Designing a minibinder against a bacterial glycosyltransferase family 2 protein

The target is a glycosyltransferase family 2 protein from bacteria: MAGAAPAVDVFIRSYHRDRAWLALALRAIRLYLRGHRRVVVVMPRASRERIGGLAGEAAFHFCADVADDYLGQQLTKLHADCWTDADVILHLDSDQLFLAPCDLRARLFDGRRLRADHALNQRRPGSDGWLCCAPGFFGTDFDRLRGLDLTGPPPLAMPREVYGGLRAYCERRHGMTLYDYAARLGADRFCEFSLLRGYALLFVPDALTWSEHNPLPECRTFWSRRDTPAGIAAQLPAALQSP

The starting minibinder has 73 residues: MNQDDWWKIYLALFRQDRPVMIALDAVDRAGGPQAEIERYERQLAELGEQMEVVHQIIDRLWREEMRRLGRRP

This is the structural model for those sequences.
Amino acid sequence: MAGAAPAVDVFIRSYHRDRAWLALALRAIRLYLRGHRRVVVVMPRASRERIGGLAGEAAFHFCADVADDYLGQQLTKLHADCWTDADVILHLDSDQLFLAPCDLRARLFDGRRLRADHALNQRRPGSDGWLCCAPGFFGTDFDRLRGLDLTGPPPLAMPREVYGGLRAYCERRHGMTLYDYAARLGADRFCEFSLLRGYALLFVPDALTWSEHNPLPECRTFWSRRDTPAGIAAQLPAALQSP
Amino acid sequence: MNQDDWWKIYLALFRQDRPVMIALDAVDRAGGPQAEIERYERQLAELGEQMEVVHQIIDRLWREEMRRLGRRP
Repeated sequence: MAGAAPAVDVFIRSYHRDRAWLALALRAIRLYLRGHRRVVVVMPRASRERIGGLAGEAAFHFCADVADDYLGQQLTKLHADCWTDADVILHLDSDQLFLAPCDLRARLFDGRRLRADHALNQRRPGSDGWLCCAPGFFGTDFDRLRGLDLTGPPPLAMPREVYGGLRAYCERRHGMTLYDYAARLGADRFCEFSLLRGYALLFVPDALTWSEHNPLPECRTFWSRRDTPAGIAAQLPAALQSP
Repeated sequence: MNQDDWWKIYLALFRQDRPVMIALDAVDRAGGPQAEIERYERQLAELGEQMEVVHQIIDRLWREEMRRLGRRP
């Protein structure tokens, strides 16, 4: 087989209150990121009329509004394969900024395997909240993952097959959709990246290489709930410091 | 307090945060009074600050535990 490169799309789930962060993130991607095919942004329908001039800067799509958009964004991320046909989907939040040149091919691929990260969890499974999500979801299958913390944030790249596989697994194991499963838990107990990581570790082990280090050190995480783009401007490269 | 206790506090703050965000989104969608939007925004900012402080404590404790075990954070 010739070495046809897998298509990688950047996938950002955002909403209009993060528009300033999204604008900065898209500008940073344009300046610094290479090796991706395109940037796909999904926002709730209520955000459609509030994106202004950003509409031309990425492939924008609009999903159904839900009352708790935090849970909605978790579910949209678990259905990212419905919004892109890429072979690899790189999740990025709009408050995560590339601050230096980054070659995604060199960073994400270990030969044919995709690099992903987890942490070591020194607490027993069964803690309240997000740490309990994967143990509860995978049940006894999680015993093979004991000692891992799968709750880490993006950036996270996953092969496309994980998404449909996870949905099918949820229906087989729990008799319900991911939507119904997440609704029973609520946003404080549901963790989308724990499920992607857990499924990949358990059922697609040959597709990924795992490390305790995120493969994209050029991407810095900010927190939109506390910072503003204006407030962190001094930390940005000159090319990103324009009003 | 251990890392698990601090996570419980973080999630309690998150539970307070969610209804305020849901209410803000509802008022904003309805085109509601700007004063009410700003009130919710101030509440969310205060909760966010508290959550960040707690998160920094959790992160410190996690790094200390990894160092104690000879592992990289």

All structures and effects on binding described here come from computation, and none has been measured.

1. Problem: The starting design is the first template, the best design so far on which each mutation is made. How does it respond to L69N, near the end of binder helix 2? Solution: The variant scores far below the template. L69 only grazes target Q122, yet with asparagine there the complex cannot be modelled reliably. So slight a contact does not explain the drop, though asparagine's low helix propensity may play a part. L69 stays.

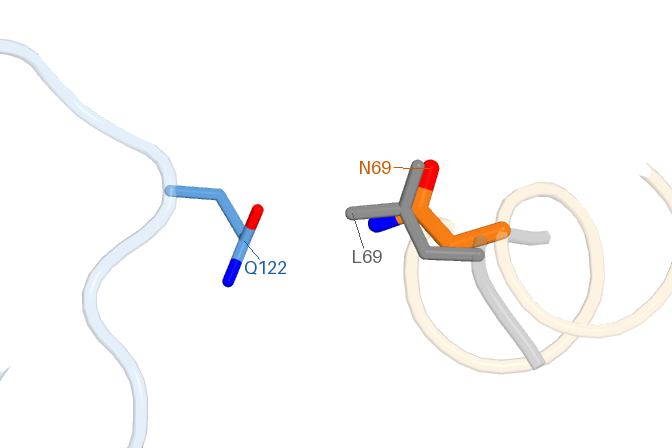
L69N near target Q122, with the variant laid onto the template's pose; the old side chain is gray, the new one orange and target residues blue. In every panel, a dashed line is a polar contact in that particular model; the discussion ignores those that don't recur across predictions.

2. Problem: What does D25A do in binder helix 1? Solution: It is predicted to be strongly deleterious. D25 forms a salt bridge with target R17, whereas the alanine variant finds no dependable position on the target. A methyl group offers neither charge nor hydrogen bonds, so R17 probably loses an important partner. The template keeps D25.

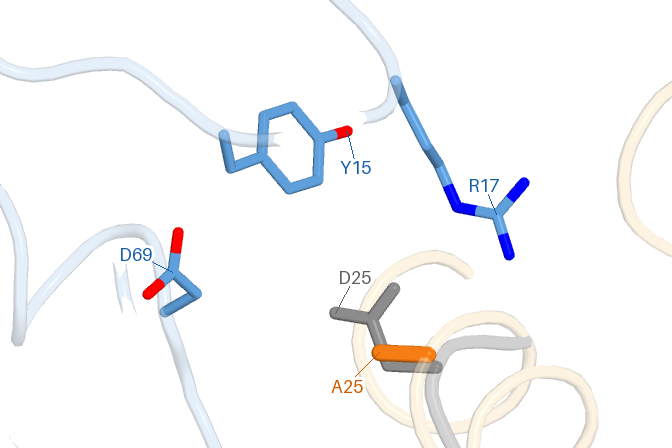
D25A overlaid on the template's pose, with target Y15, R17 and D69.

3. Problem: How does L44V, in binder helix 2, compare with the template? Solution: It ranks worse. L44 makes a backbone hydrogen bond to target R225, while V44 hardly reaches that residue. Valine is shorter and branches next to the backbone, which may disturb the local geometry. Two contacts appear elsewhere, binder L11 against target D128 and a salt bridge from binder R71 to target E212, but they do not rescue the mutation, and it is dropped.

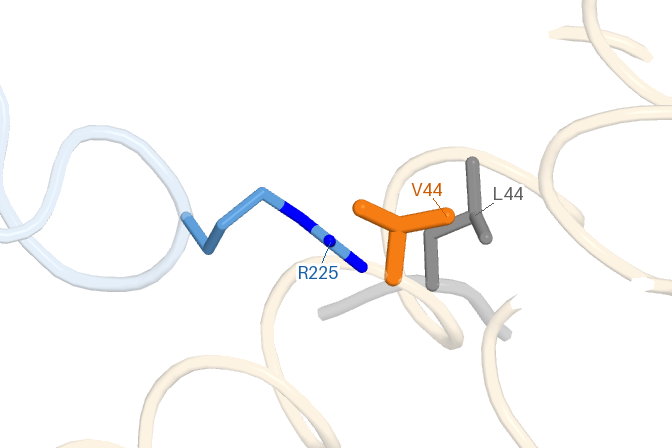
L44V beside target R225.

4. Problem: What follows from D17H in binder helix 1? Solution: The design ranks far worse. D17 pairs with the positive charge of target R225, and with histidine no trustworthy complex emerges. Histidine is bulkier and mostly uncharged at neutral pH, so the loss of that salt bridge is a likely cause. D17 is retained.

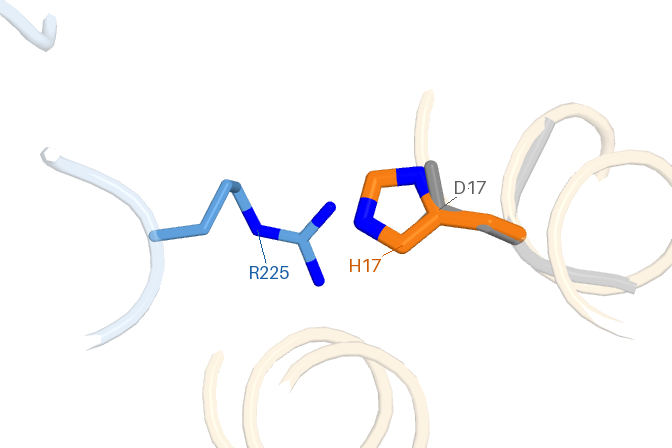
D17H placed on the template's pose, next to target R225.

5. Problem: Where does L47P, within binder helix 2, rank? Solution: It scores far below the template. L47 has only a glancing contact with target R225, but the proline variant cannot be placed with confidence. Proline lacks the backbone amide hydrogen that a helix needs, so the damage plausibly lies in the binder's own fold. The template is unchanged.

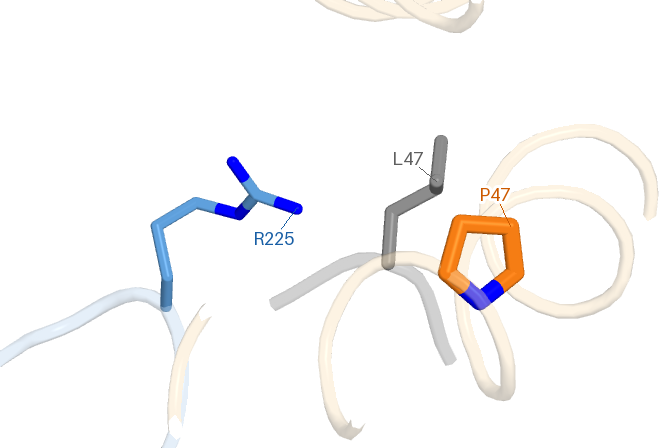
L47P superimposed on the template's pose, with target R225.

6. Problem: What is the effect of D28E in binder helix 1? Solution: The mutation is predicted to be highly deleterious. D28 hydrogen-bonds to target H16 and forms salt bridges with target R17 and R50, while the E28 variant has no reliable binding mode. Glutamate keeps the charge but adds a methylene group, which suggests that this cluster needs the carboxylate at a particular distance from the helix. D28 stays.

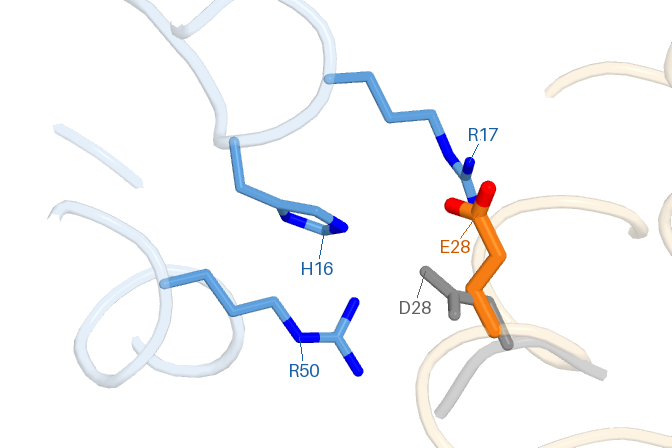
D28E laid onto the template's pose, among target H16, R17 and R50.

7. Problem: How does the design fare with M66Y, late in binder helix 2? Solution: It ranks much worse. M66 rests against target Q122, and with tyrosine the placement of the binder becomes uncertain. A flexible methionine can adapt to a space that a broad, rigid ring may not fit, although no dependable structure confirms a clash. The mutation is set aside.

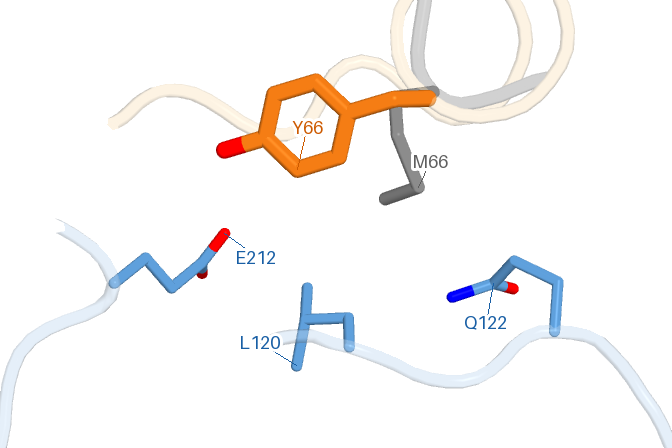
M66Y overlaid on the template's pose, with target L120, Q122 and E212.

8. Problem: What happens with F14M in binder helix 1? Solution: This variant scores far below the template. F14 nestles among target Y70, W130, A187 and D188, and the methionine variant yields no convincing complex. Both side chains are hydrophobic, so this site probably depends on the size and flat shape of a ring beside the target's two aromatic residues. F14 is kept.

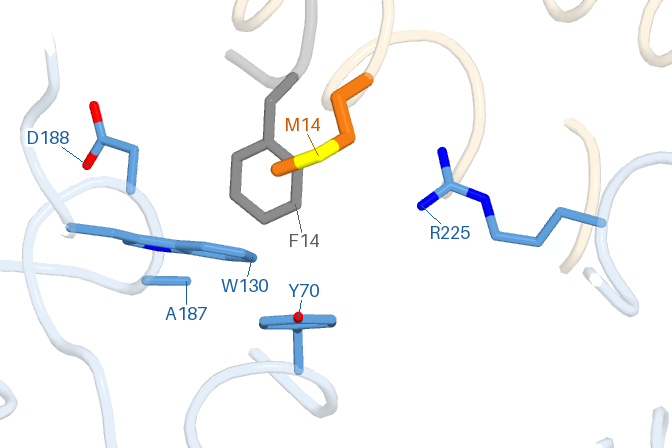
F14M with target Y70, W130, A187, D188 and R225.

9. Problem: How does E41V, in binder helix 2, affect the ranking? Solution: The variant ranks far worse. E41 forms a salt bridge with target R17, the arginine that binder D25 and D28 also engage, and with valine the complex is no longer modelled confidently. Valine removes the charge and is less comfortable in a helix, and either change could be responsible. E41 remains.

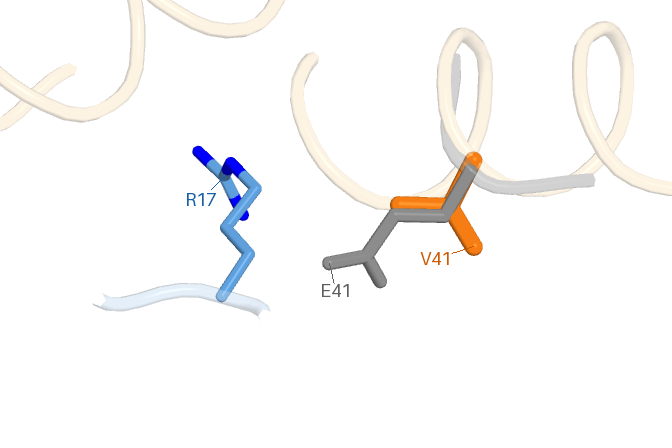
E41V placed on the template's pose, beside target R17.

10. Problem: What does L44Q do in binder helix 2? Solution: It is predicted to be beneficial. Q44 keeps the backbone hydrogen bond that leucine makes to target R225 and also lies against that arginine. A longer, polar side chain may suit this charged neighbour better than leucine or valine does. Binder L11 gains contact with target D128, and binder R71 a salt bridge with target E212, but both also appear with L44V, so they are unlikely to explain the gain alone. The L44Q design becomes the template.

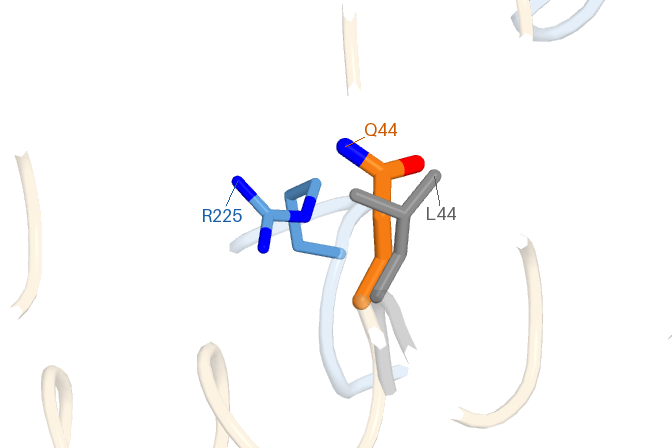
L44Q beside target R225.

11. Problem: Where does E52Y, in binder helix 2, place the design? Solution: It scores above the template. E52 already lies against target W223 and R226, and Y52 keeps both contacts while adding a hydrogen bond to R226. Binder Y10 and H55 now meet W223 as well. An aromatic ring plausibly gives the flat groups of tryptophan and arginine a broader surface than glutamate can. The template now carries L44Q+E52Y.

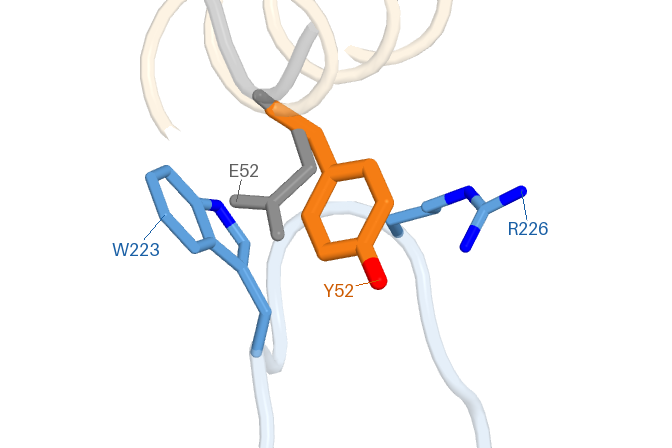
E52Y with target W223 and R226.

12. Problem: What comes of P73R, at the tip of the binder's C-terminal loop? Solution: It is predicted to be neutral. Proline and arginine alike only brush target H213. Elsewhere, binder D4 gains a hydrogen bond to the backbone of target R124, and binder W62 loses one to target Q122. Chain ends are often mobile, which may be why this side chain matters little. P73 stays.

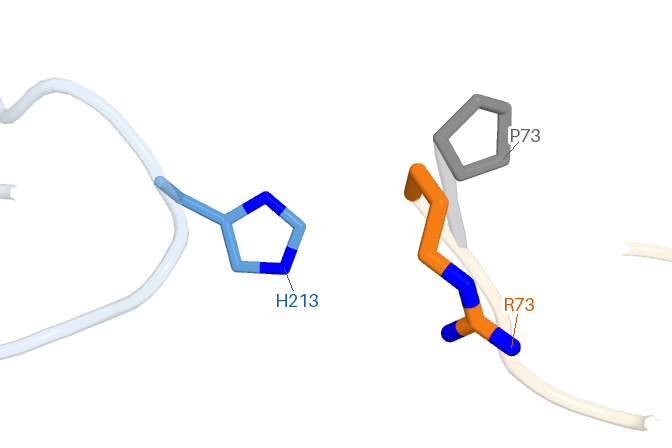
P73R near target H213.

13. Problem: How does H55M, in binder helix 2, compare with the template? Solution: The two rank about the same. H55 leans on target W223, whereas M55 makes no lasting contact with the target. The histidine contact seems dispensable, perhaps because binder Y10 and Y52 also cover that tryptophan. The mutation is not carried forward.

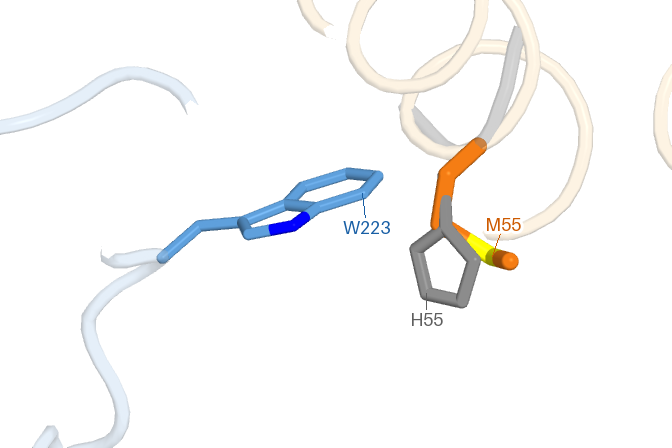
H55M beside target W223.

14. Problem: What is the effect of Y52F in binder helix 2? Solution: The variant scores about level with the template. F52 still sits against target W223 and R226 but, lacking the hydroxyl, loses the hydrogen bond to R226. Binder D4 gains a salt bridge with target R123, while binder W62 loses its hydrogen bond to target Q122. The result suggests that the ring, more than the hydroxyl, accounts for the gain in step 11. The template keeps Y52.

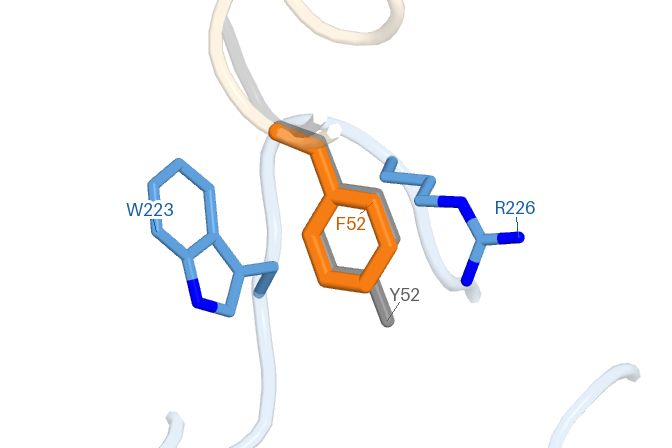
Y52F with target W223 and R226.

15. Problem: How does the design respond to R18D in binder helix 1? Solution: It ranks far worse. R18 forms a salt bridge with target D68 and touches target A187, while the aspartate variant has no credible docked arrangement. Reversing the charge removes that pairing and would put an acid near target D68 and D188, probably turning attraction into repulsion. R18 is retained.

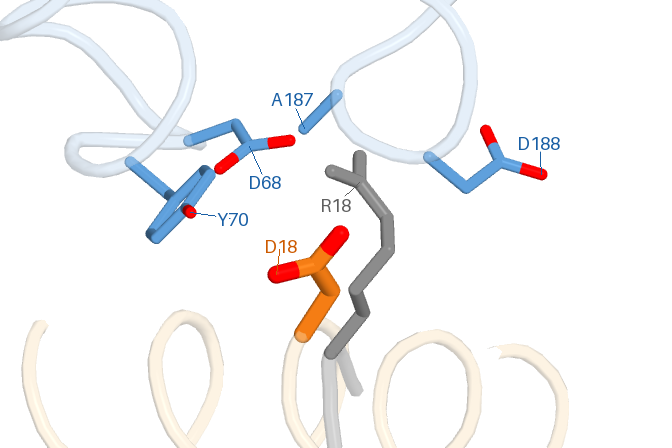
R18D superimposed on the template's pose, with target D68, Y70, A187 and D188.

16. Problem: What happens with E49Y in binder helix 2? Solution: The predicted effect is neutral. E49 forms a salt bridge with target R226, and Y49 has no consistent partner on the target. This ion pair appears to contribute little, possibly because water competes for it or because binder Y52 already engages R226. A salt bridge in a model is therefore not always essential. E49 stays.

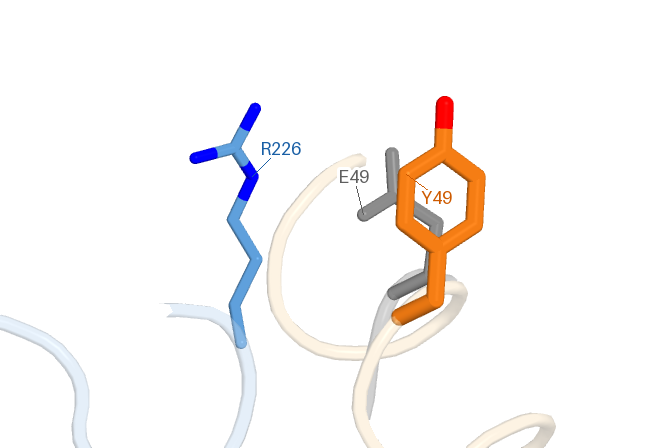
E49Y near target R226.

17. Problem: Where does R29P, toward the end of binder helix 1, rank? Solution: It scores below the template. R29 lies against target A46 and D65, whereas P29 only skims target R50. Binder I22 also loses its contact with target A67, and binder D28 its hydrogen bond to target H16. This spread of losses suggests that proline distorts the end of the helix as well as removing a long side chain. R29 is kept.

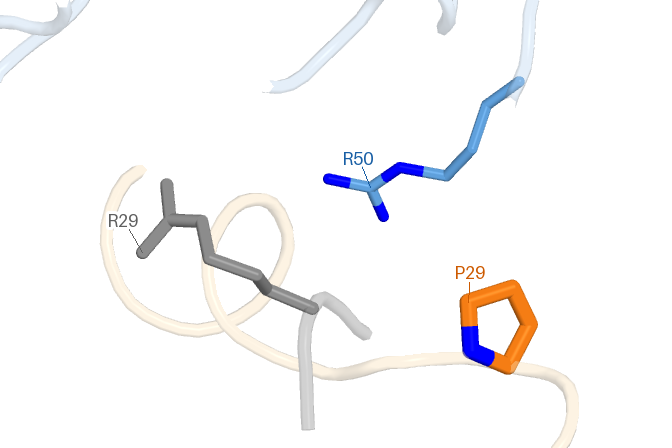
R29P near target R50, with the old binder laid onto the new pose.

18. Problem: What does D4E do near the start of binder helix 1? Solution: The design ranks neither clearly better nor worse. D4 rests against target R123, while E4 hydrogen-bonds to target S127 instead. This part of the interface seems to have room for the longer acid to find another partner, unlike binder position 28, where the same substitution is costly. The template keeps D4.

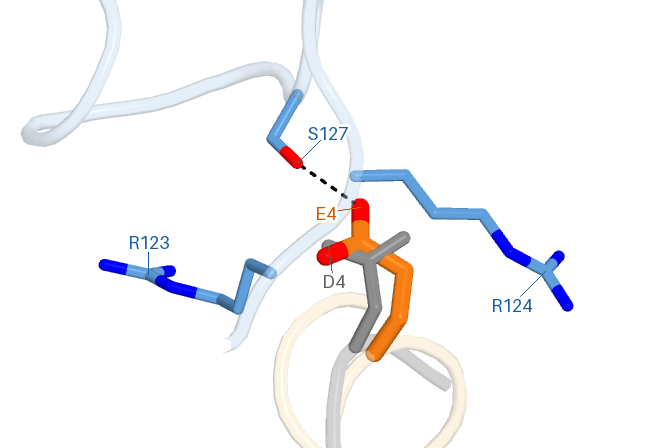
D4E with target R123, R124 and S127.

The best design overall carries L44Q+E52Y, ranks far better than the start and has a confidently predicted interface: MNQDDWWKIYLALFRQDRPVMIALDAVDRAGGPQAEIERYERQQAELGEQMYVVHQIIDRLWREEMRRLGRRP

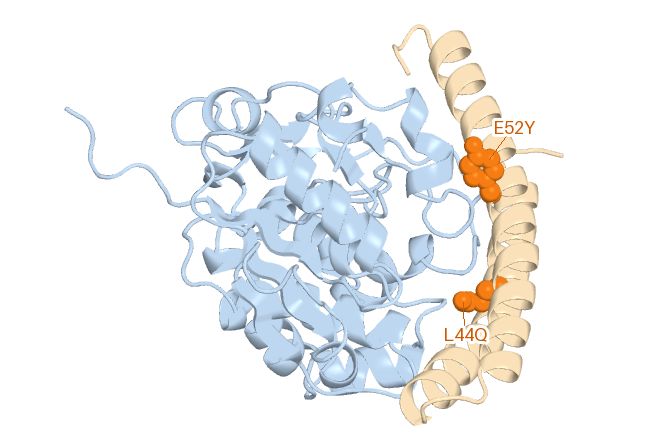
The whole final complex, with the target pale blue, the binder pale orange and the side chains from L44Q+E52Y as orange spheres.

The predictions favor a binder whose first helix matches the target's charges closely. That means acids at binder positions 17 and 25 for target R225 and R17, the short aspartate at 28 for target H16, R17 and R50, and arginine at 18 for target D68. They also favor an aromatic ring at binder position 14, against target Y70 and W130.

On helix 2, the predictions favor glutamine at binder position 44, beside target R225, and an aromatic residue at 52, where tyrosine and phenylalanine serve about equally against target W223 and R226. Binder E41, M66 and L69 are worth keeping too: none is among the final model's main contacts, but the one replacement tried for each in the starting design ranks far worse. Binder positions 4, 49, 55 and 73 tolerate the substitutions tried.

What the predictions disfavor is proline in either helix, valine at binder position 41 or 44, removal or reversal of the central charges on helix 1, and seemingly mild swaps such as D28E and F14M where one side chain must fit several target residues at once.